# Substitutions in a minibinder against a bacterial nucleotidyl transferase domain protein

The target is a bacterial polymerase nucleotidyl transferase domain-containing protein.

Target sequence: MVKKRREIKKIVSKYKNSLETLGINVSQIILYGSYAKNRAKEYSDIDIAVVSPDFKKLDLFERQELLSKAHHKFGEPIEPIGLTPEQLKEKKGFIREIVENGVVISSK

Starting binder sequence: QRPFSAEEVLEDMEDMLKQFKDKFKPDDTSDLENMIEEVRNGEVEDAFDAFIEFLKALIALSLELIAEQRAKARGEGGNQ

Backbone model:
Amino acid sequence: MVKKRREIKKIVSKYKNSLETLGINVSQIILYGSYAKNRAKEYSDIDIAVVSPDFKKLDLFERQELLSKAHHKFGEPIEPIGLTPEQLKEKKGFIREIVENGVVISSK
Amino acid sequence: QRPFSAEEVLEDMEDMLKQFKDKFKPDDTSDLENMIEEVRNGEVEDAFDAFIEFLKALIALSLELIAEQRAKARGEGGNQ
């Protein structure tokens, strides 16, 4: 059951609301990986980058704790990572791939 | 500045592992270190796909550590 872009947006919108209920200011969410490239298969993860200025004060471990807390009530295979606006602007390493080949699916 | 090179992937992988290494036991990070070596040795078909697998493994390990820390904090803070 490969999800269509409209369904992905609904799932991500619910996840964004969950993050905001936890007090995370979400600047944008970028879909990357197989769904962004229209190469997803039935078992593909929904790979998203959650961009928030609130992640600046958090290390990768603390970011994953918050992202996991918001995710635990979903049956959908969301694989979130947390980025800062500064990391997105720098486009270093793997973030360049996300910026260049990802699809912004939520923004303020 | 394309294509996305194995050297760029390695730099990201090593940097991420370095950020977490103090929080994990040495034995817990051996699989992550092996993944880095596979990319370094050119043993992967696609460097970005290898990075994504590394990231998922790192996330899984982090969630296990969080669960352990919550159990300890509950035991210490919860009168147990």

All structures and binding effects here are computed predictions, not laboratory measurements.

1. The starting binder is the first template, the design each variant must beat. M16L changes a helix 1 methionine that rests on target L60 and F94. The variant is predicted to bind about as well as the template. Leucine only grazes target L60, which suggests that methionine's longer reach is dispensable here. The template keeps M16.

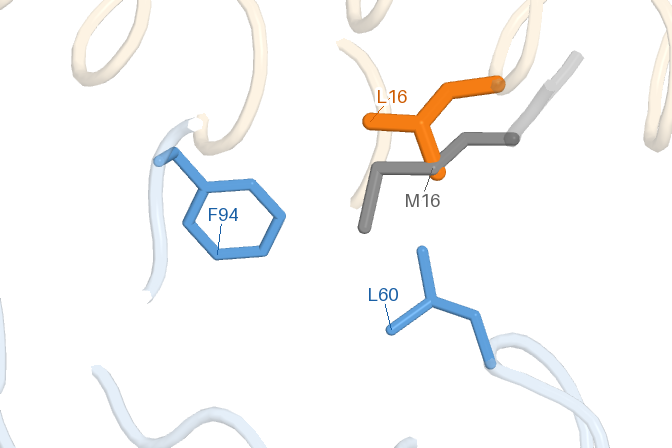
M16L beside target L60 and F94, with the old side chain gray, the new one orange and target residues blue. These views use one predicted model apiece and draw its polar contacts as dashes; only those that persist from model to model count as bonds in the text.

2. L65F+I66D alters two helix 3 residues that touch target F61, with I66 also meeting target E65. Per the model, the pair probably lowers affinity, so it is dropped. The variant cannot be placed reliably on the target. Aspartate may be repelled by target E65, though the bulkier phenylalanine could also contribute.

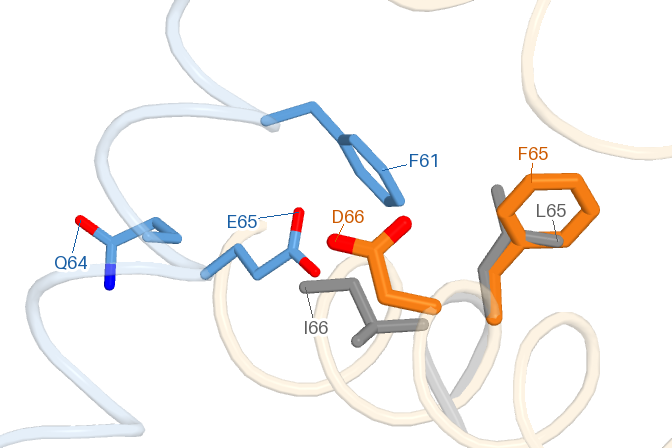
L65F+I66D overlaid on the template's pose, with target F61, Q64 and E65.

3. D12R+L65K introduces two positive charges. In helix 1, D12 touches target F94 and hydrogen-bonds to its backbone, while L65 lies against target F61. The short version: likely worse predicted binding, and the template stays. No dependable pose emerges. Arginine probably cannot replace aspartate as a hydrogen-bond acceptor, and lysine offers a less hydrophobic surface than leucine.

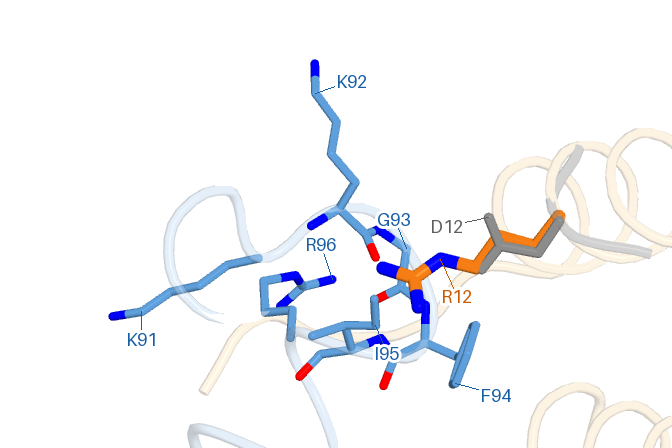
D12R overlaid on the template's pose, with target K91 through R96.

4. Q1W+K23H changes the first loop residue, which has no steady target contact, and a helix 1 lysine that touches target F61 and salt-bridges to target D59. With these substitutions, the template is expected to be roughly matched, and it remains. W1 finds no lasting partner. H23 keeps the F61 contact without the bridge, so that charge pair seems to add little.

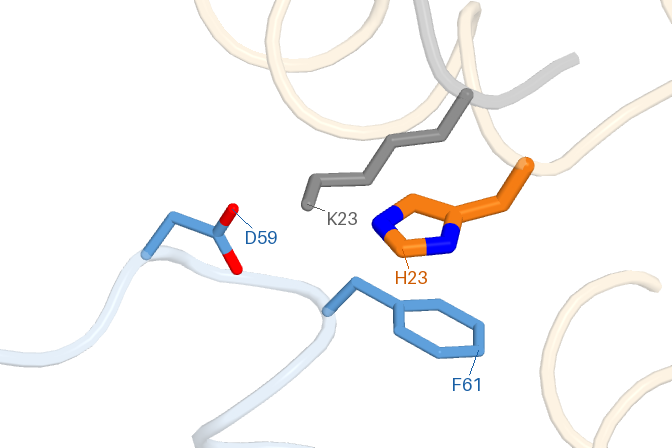
K23H with target D59 and F61.

5. F4Y+F20Y adds a hydroxyl to two rings. Loop residue F4 lies on target G93, F94 and R96, and F20 in helix 1 on target L60 and F61. Predicted engagement of the target intensifies, and the variant becomes the template. Y4 touches target G93, F94 and E97 and hydrogen-bonds to the F94 backbone, while Y20 keeps the same partners. The new bond may help, but contacts also shift elsewhere and neither substitution is tested alone.

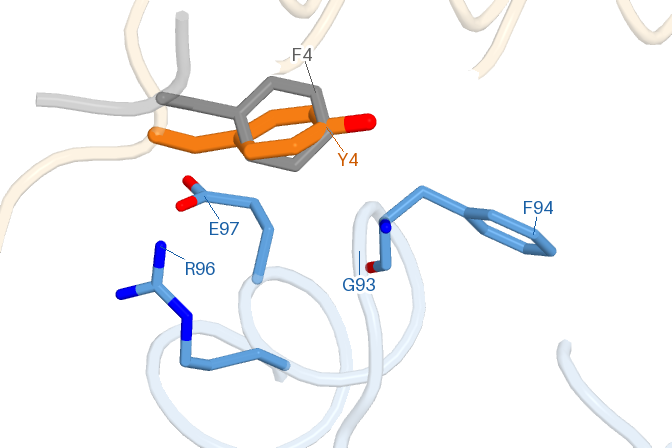
F4Y with target G93, F94, R96 and E97.

6. Y4Q+L58Y replaces the tyrosine on target G93, F94 and E97, along with a helix 3 leucine on target L60. The variant is predicted to be a far weaker binder and is set aside. Its placement is uncertain. Losing the ring at position 4, crowding position 58, or both could be responsible.

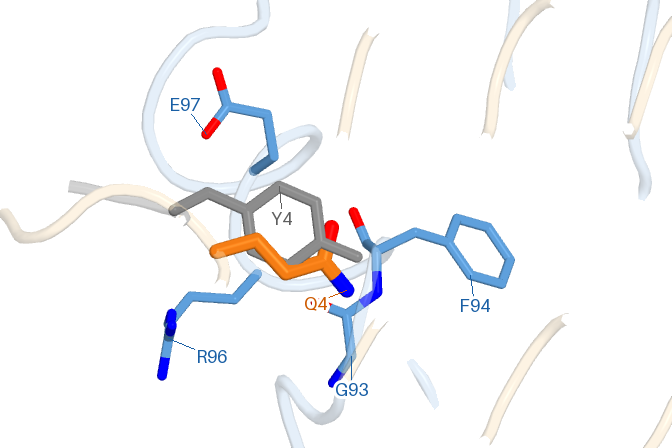
Y4Q with target G93, F94, R96 and E97.

7. R70H replaces a helix 3 arginine that forms a salt bridge with target E65. Per the model, it probably leaves affinity about the same, so R70 stays. Histidine makes no steady target contact. The bridge may be worth little, as is common when water competes for the charges.

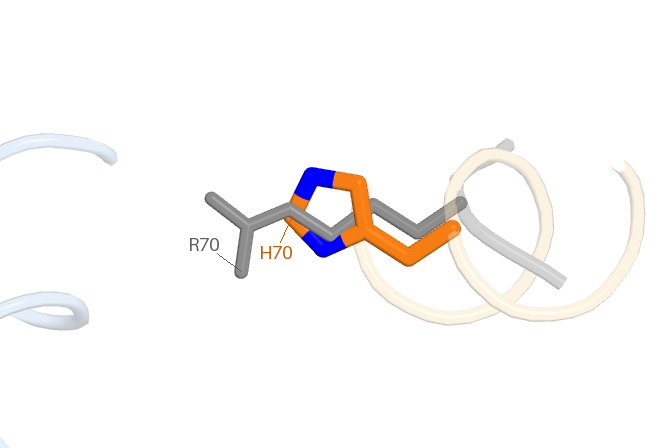
R70H, with the old binder overlaid on the new pose and no target residue near enough to draw.

8. D12F+F48H changes the aspartate bonded to the target F94 backbone and a helix 3 phenylalanine against target Y32 and E97. In short, binding is predicted to be far worse, and neither is kept. No reliable complex is obtained. A phenylalanine side chain cannot supply the hydrogen bond, and the more polar histidine may pack poorly.

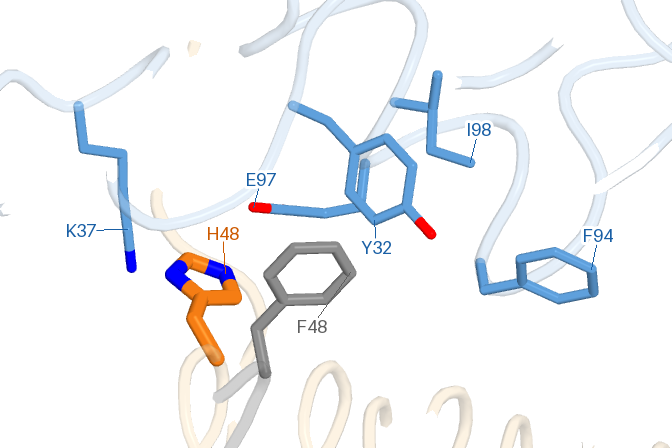
F48H with target Y32, K37, F94, E97 and I98.

9. D12L+L63I changes the same aspartate at target F94, plus a helix 3 leucine touching target Q64. Against this variant, the template is expected to remain by far the better binder. The new contacts are unresolved. Leucine is close to aspartate in size, which hints that polarity matters at position 12, although L63I may share the blame.

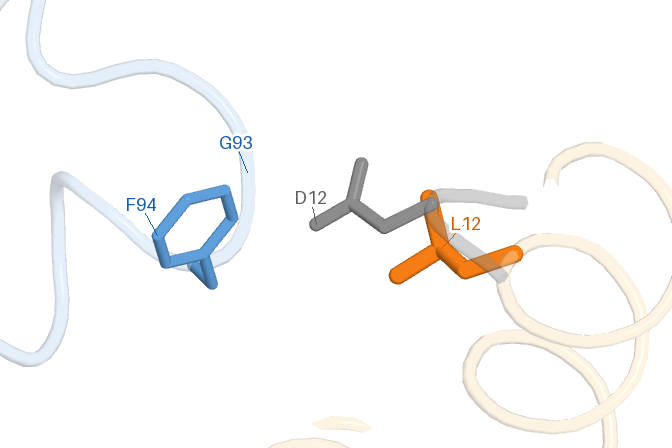
D12L with target G93 and F94.

10. L58V+I66H alters helix 3, where L58 meets target L60 and I66 meets target F61 and E65. Modelled engagement wanes, and the template holds. V58 hardly reaches target L60, while H66 hydrogen-bonds to target E65 but leaves F61. The polar gain may not repay the lost hydrophobic packing.

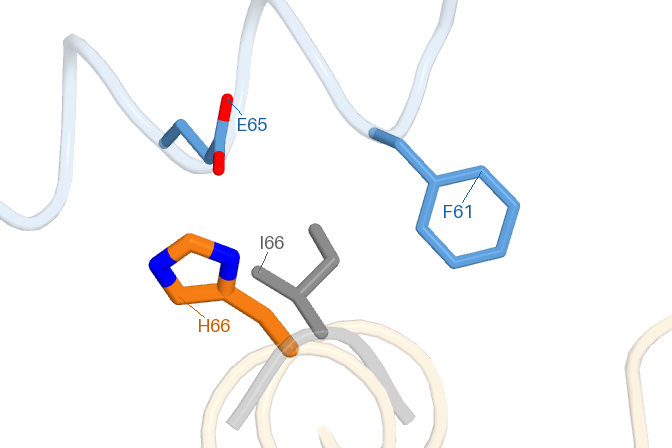
I66H with target F61 and E65.

11. V9A trims a helix 1 valine that has no steady target contact. The variant is predicted to be a far stronger binder and becomes the template. A9 has no steady contact either, but binder D12 and F48 now pack against target F94, and binder R2 against target R96. Binder Y4 loses its hydrogen bond. The effect appears indirect: a smaller side chain may let its neighbours settle closer to the target.

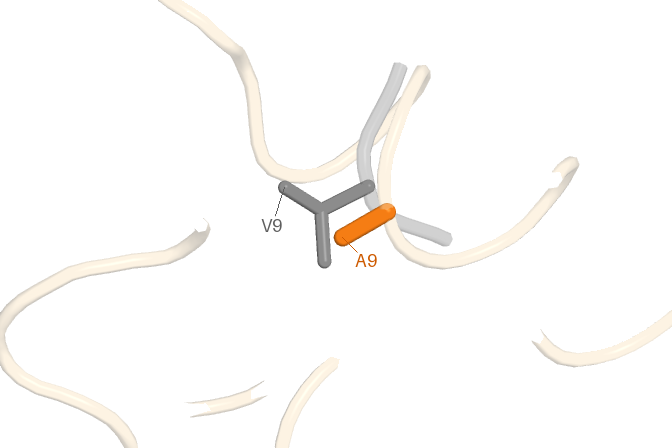
V9A, with no target residue near enough to draw.

12. Y4F+D49E removes the hydroxyl from the ring on target G93, F94 and E97, and lengthens a helix 3 aspartate paired with target R39. Per the model, affinity probably falls sharply, so both are discarded. F4 keeps the same partners, but E49 loses the salt bridge and only brushes target G33 and S34. Binder D12 also stops packing against target F94. The acid's length may matter, though the hydroxyl cannot be excluded.

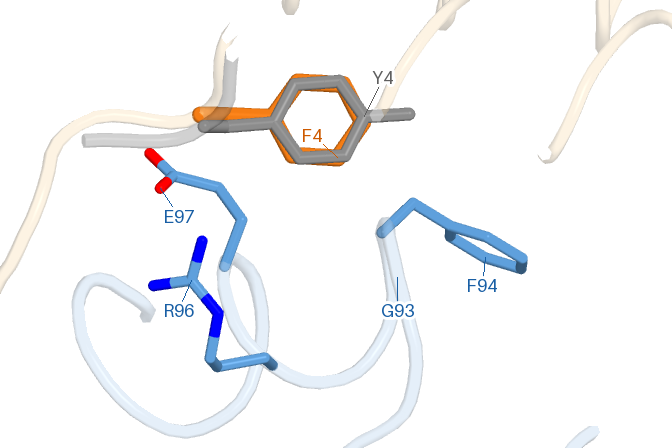
Y4F with target G93, F94, R96 and E97.

13. K23Y+L58F puts aromatic rings where K23 touches target F61 and L58 touches target L60. The short version: likely no change in predicted binding, and the template stays. Both rings keep those partners, while binder M16 loses target F94. The extra bulk seems tolerated but unrewarded.

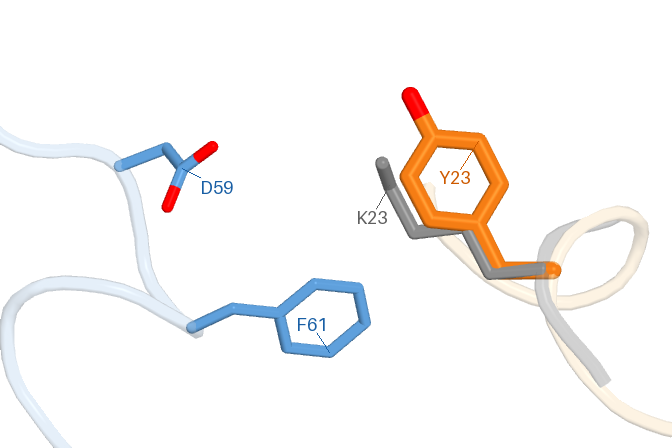
K23Y with target D59 and F61.

14. D12M+K56Y replaces the aspartate at target G93 and F94, and a helix 3 lysine that salt-bridges to target D45 and D47 and touches E79. If both go in, the template is expected to be much the better binder, so it is retained. The variant has no trustworthy pose. Tyrosine cannot balance that acidic cluster, and methionine probably forfeits the hydrogen bond to the target backbone.

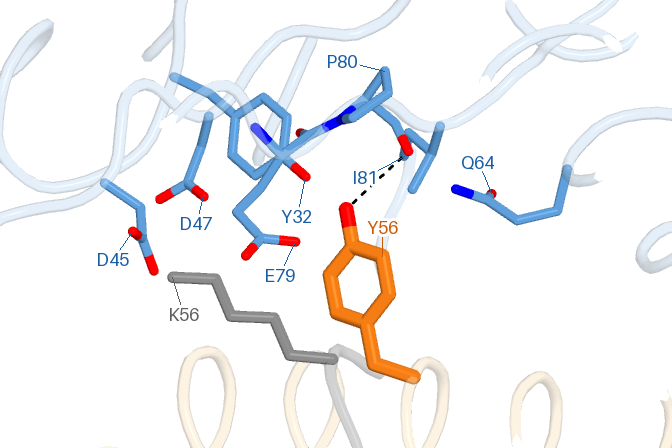
K56Y with target residues including D45, D47 and E79.

15. R2K+Y20L changes a loop arginine that lies against the like-charged target R96 and hydrogen-bonds to it through its own backbone. Y20 touches target D59, L60 and F61 and bonds to the L60 backbone. Computed engagement strengthens, making this variant the template. K2 keeps arginine's contacts. L20 touches only target F61, while binder M16, Q19 and K23 gain packing on target L60, F61 and D59, respectively. Leucine may make room for its neighbours, but the credit cannot be divided between the substitutions.

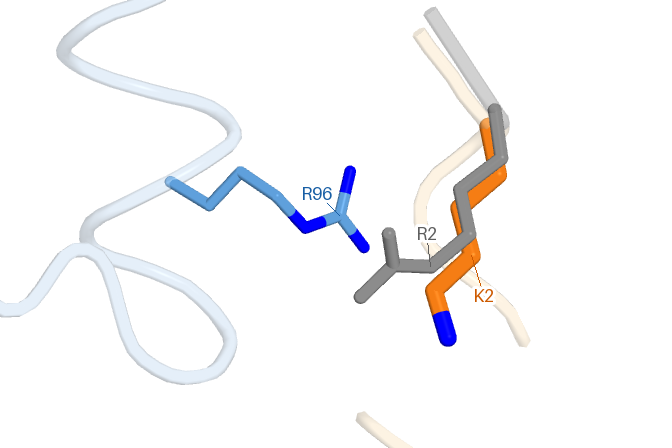
R2K with target R96.

16. D12L+F48Q replaces the aspartate bonded to target F94 and the ring lying on target Y32, F94 and E97. The variant is predicted to bind far more weakly than the template and is dropped. L12 only skims target G93 and F94, and Q48 scarcely reaches target K37 and E97. Both substitutions probably loosen the hold around target F94.

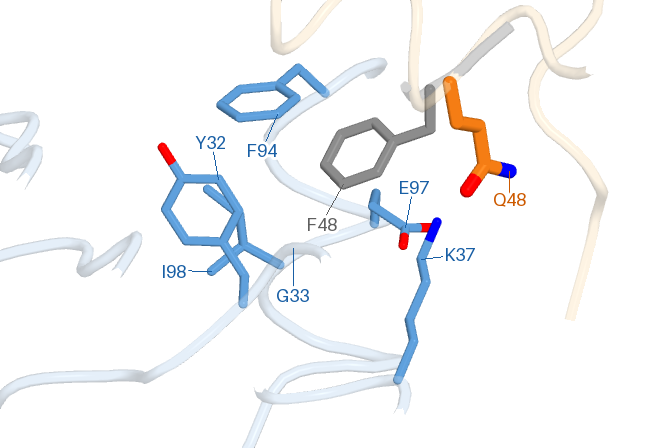
F48Q with target residues including Y32, K37, F94 and E97.

17. L55R+L58K places charges on helix 3, where L55 touches target I81 and L58 now touches target F61. Per the model, the pair probably reduces affinity, and the leucines stay. R55 keeps target I81 and hydrogen-bonds to target Y32, but K58 makes only glancing contact with target L60 and F61. Binder M16, Q19 and K23 lose their recently gained packing. Charges may be costly against these hydrophobic surfaces.

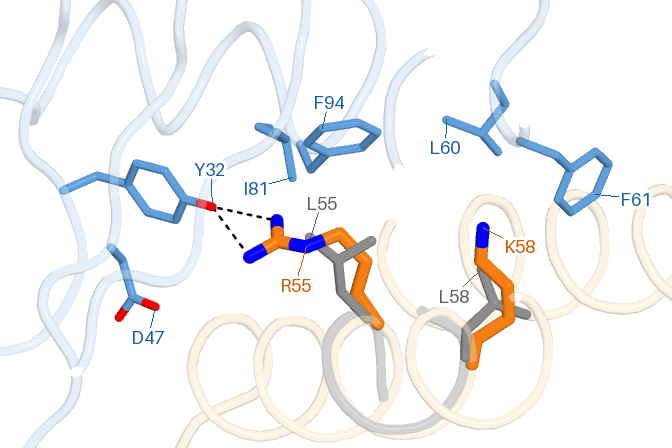
L55R+L58K with target residues including Y32, L60, F61 and I81.

18. K2I+E8D changes two partners of target R96: the loop lysine beside it and a helix 1 glutamate salt-bridged to it. In brief, predicted binding is likely unchanged, and neither is adopted. I2 keeps the backbone hydrogen bond and D8 keeps the bridge. Relief of the charge repulsion may offset the packing lost at position 2.

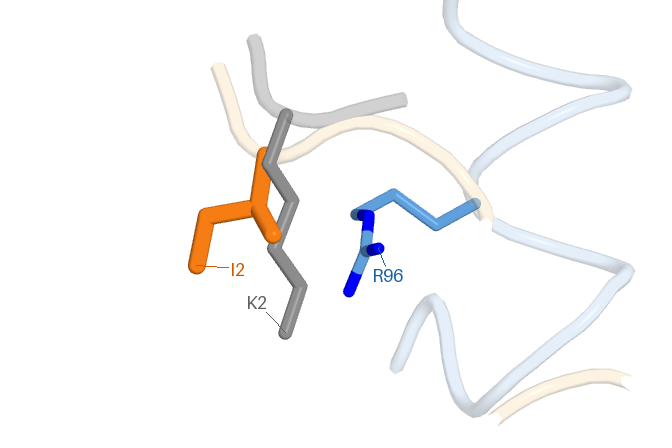
K2I with target R96.

The best design overall carries R2K+F4Y+V9A+F20L and is predicted to bind far better than the starting binder, with a confidently modelled interface.

Final binder sequence: QKPYSAEEALEDMEDMLKQLKDKFKPDDTSDLENMIEEVRNGEVEDAFDAFIEFLKALIALSLELIAEQRAKARGEGGNQ

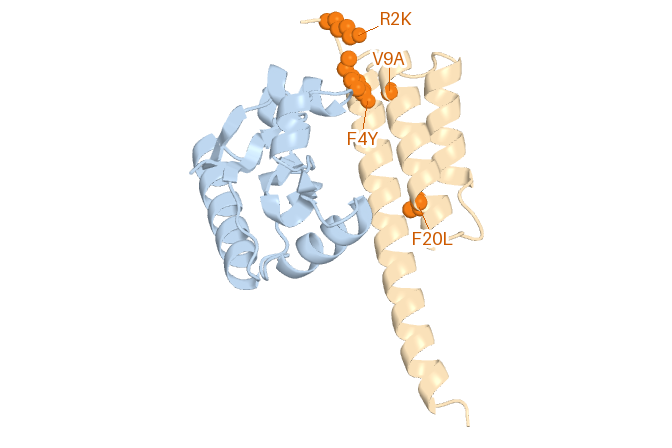
The final complex, with the target pale blue, the binder pale orange and side chains that differ from the start as orange spheres.

The predictions favor a binder that surrounds target F94 with tyrosine at position 4, aspartate at 12 and phenylalanine at 48. A small alanine at 9 appears to support this arrangement and is the only gain traced to a single substitution. Every variant replacing D12 fares worse, though each also carries a second change.

Around target L60, F61 and I81, the predictions favor hydrophobic side chains, with leucine at binder positions 20 and 55 and leucine or phenylalanine at 58. They also favor matched charges, with binder K56 facing target D45 and D47, and binder D49 facing target R39. Binder positions 1, 2, 8, 16, 23 and 70 tolerate the substitutions tried.

On the evidence of paired substitutions, the changes to avoid are replacing D12 or K56, lengthening D49, putting smaller polar residues at 4 or 48, and adding charge at 55, 58, 65 or 66.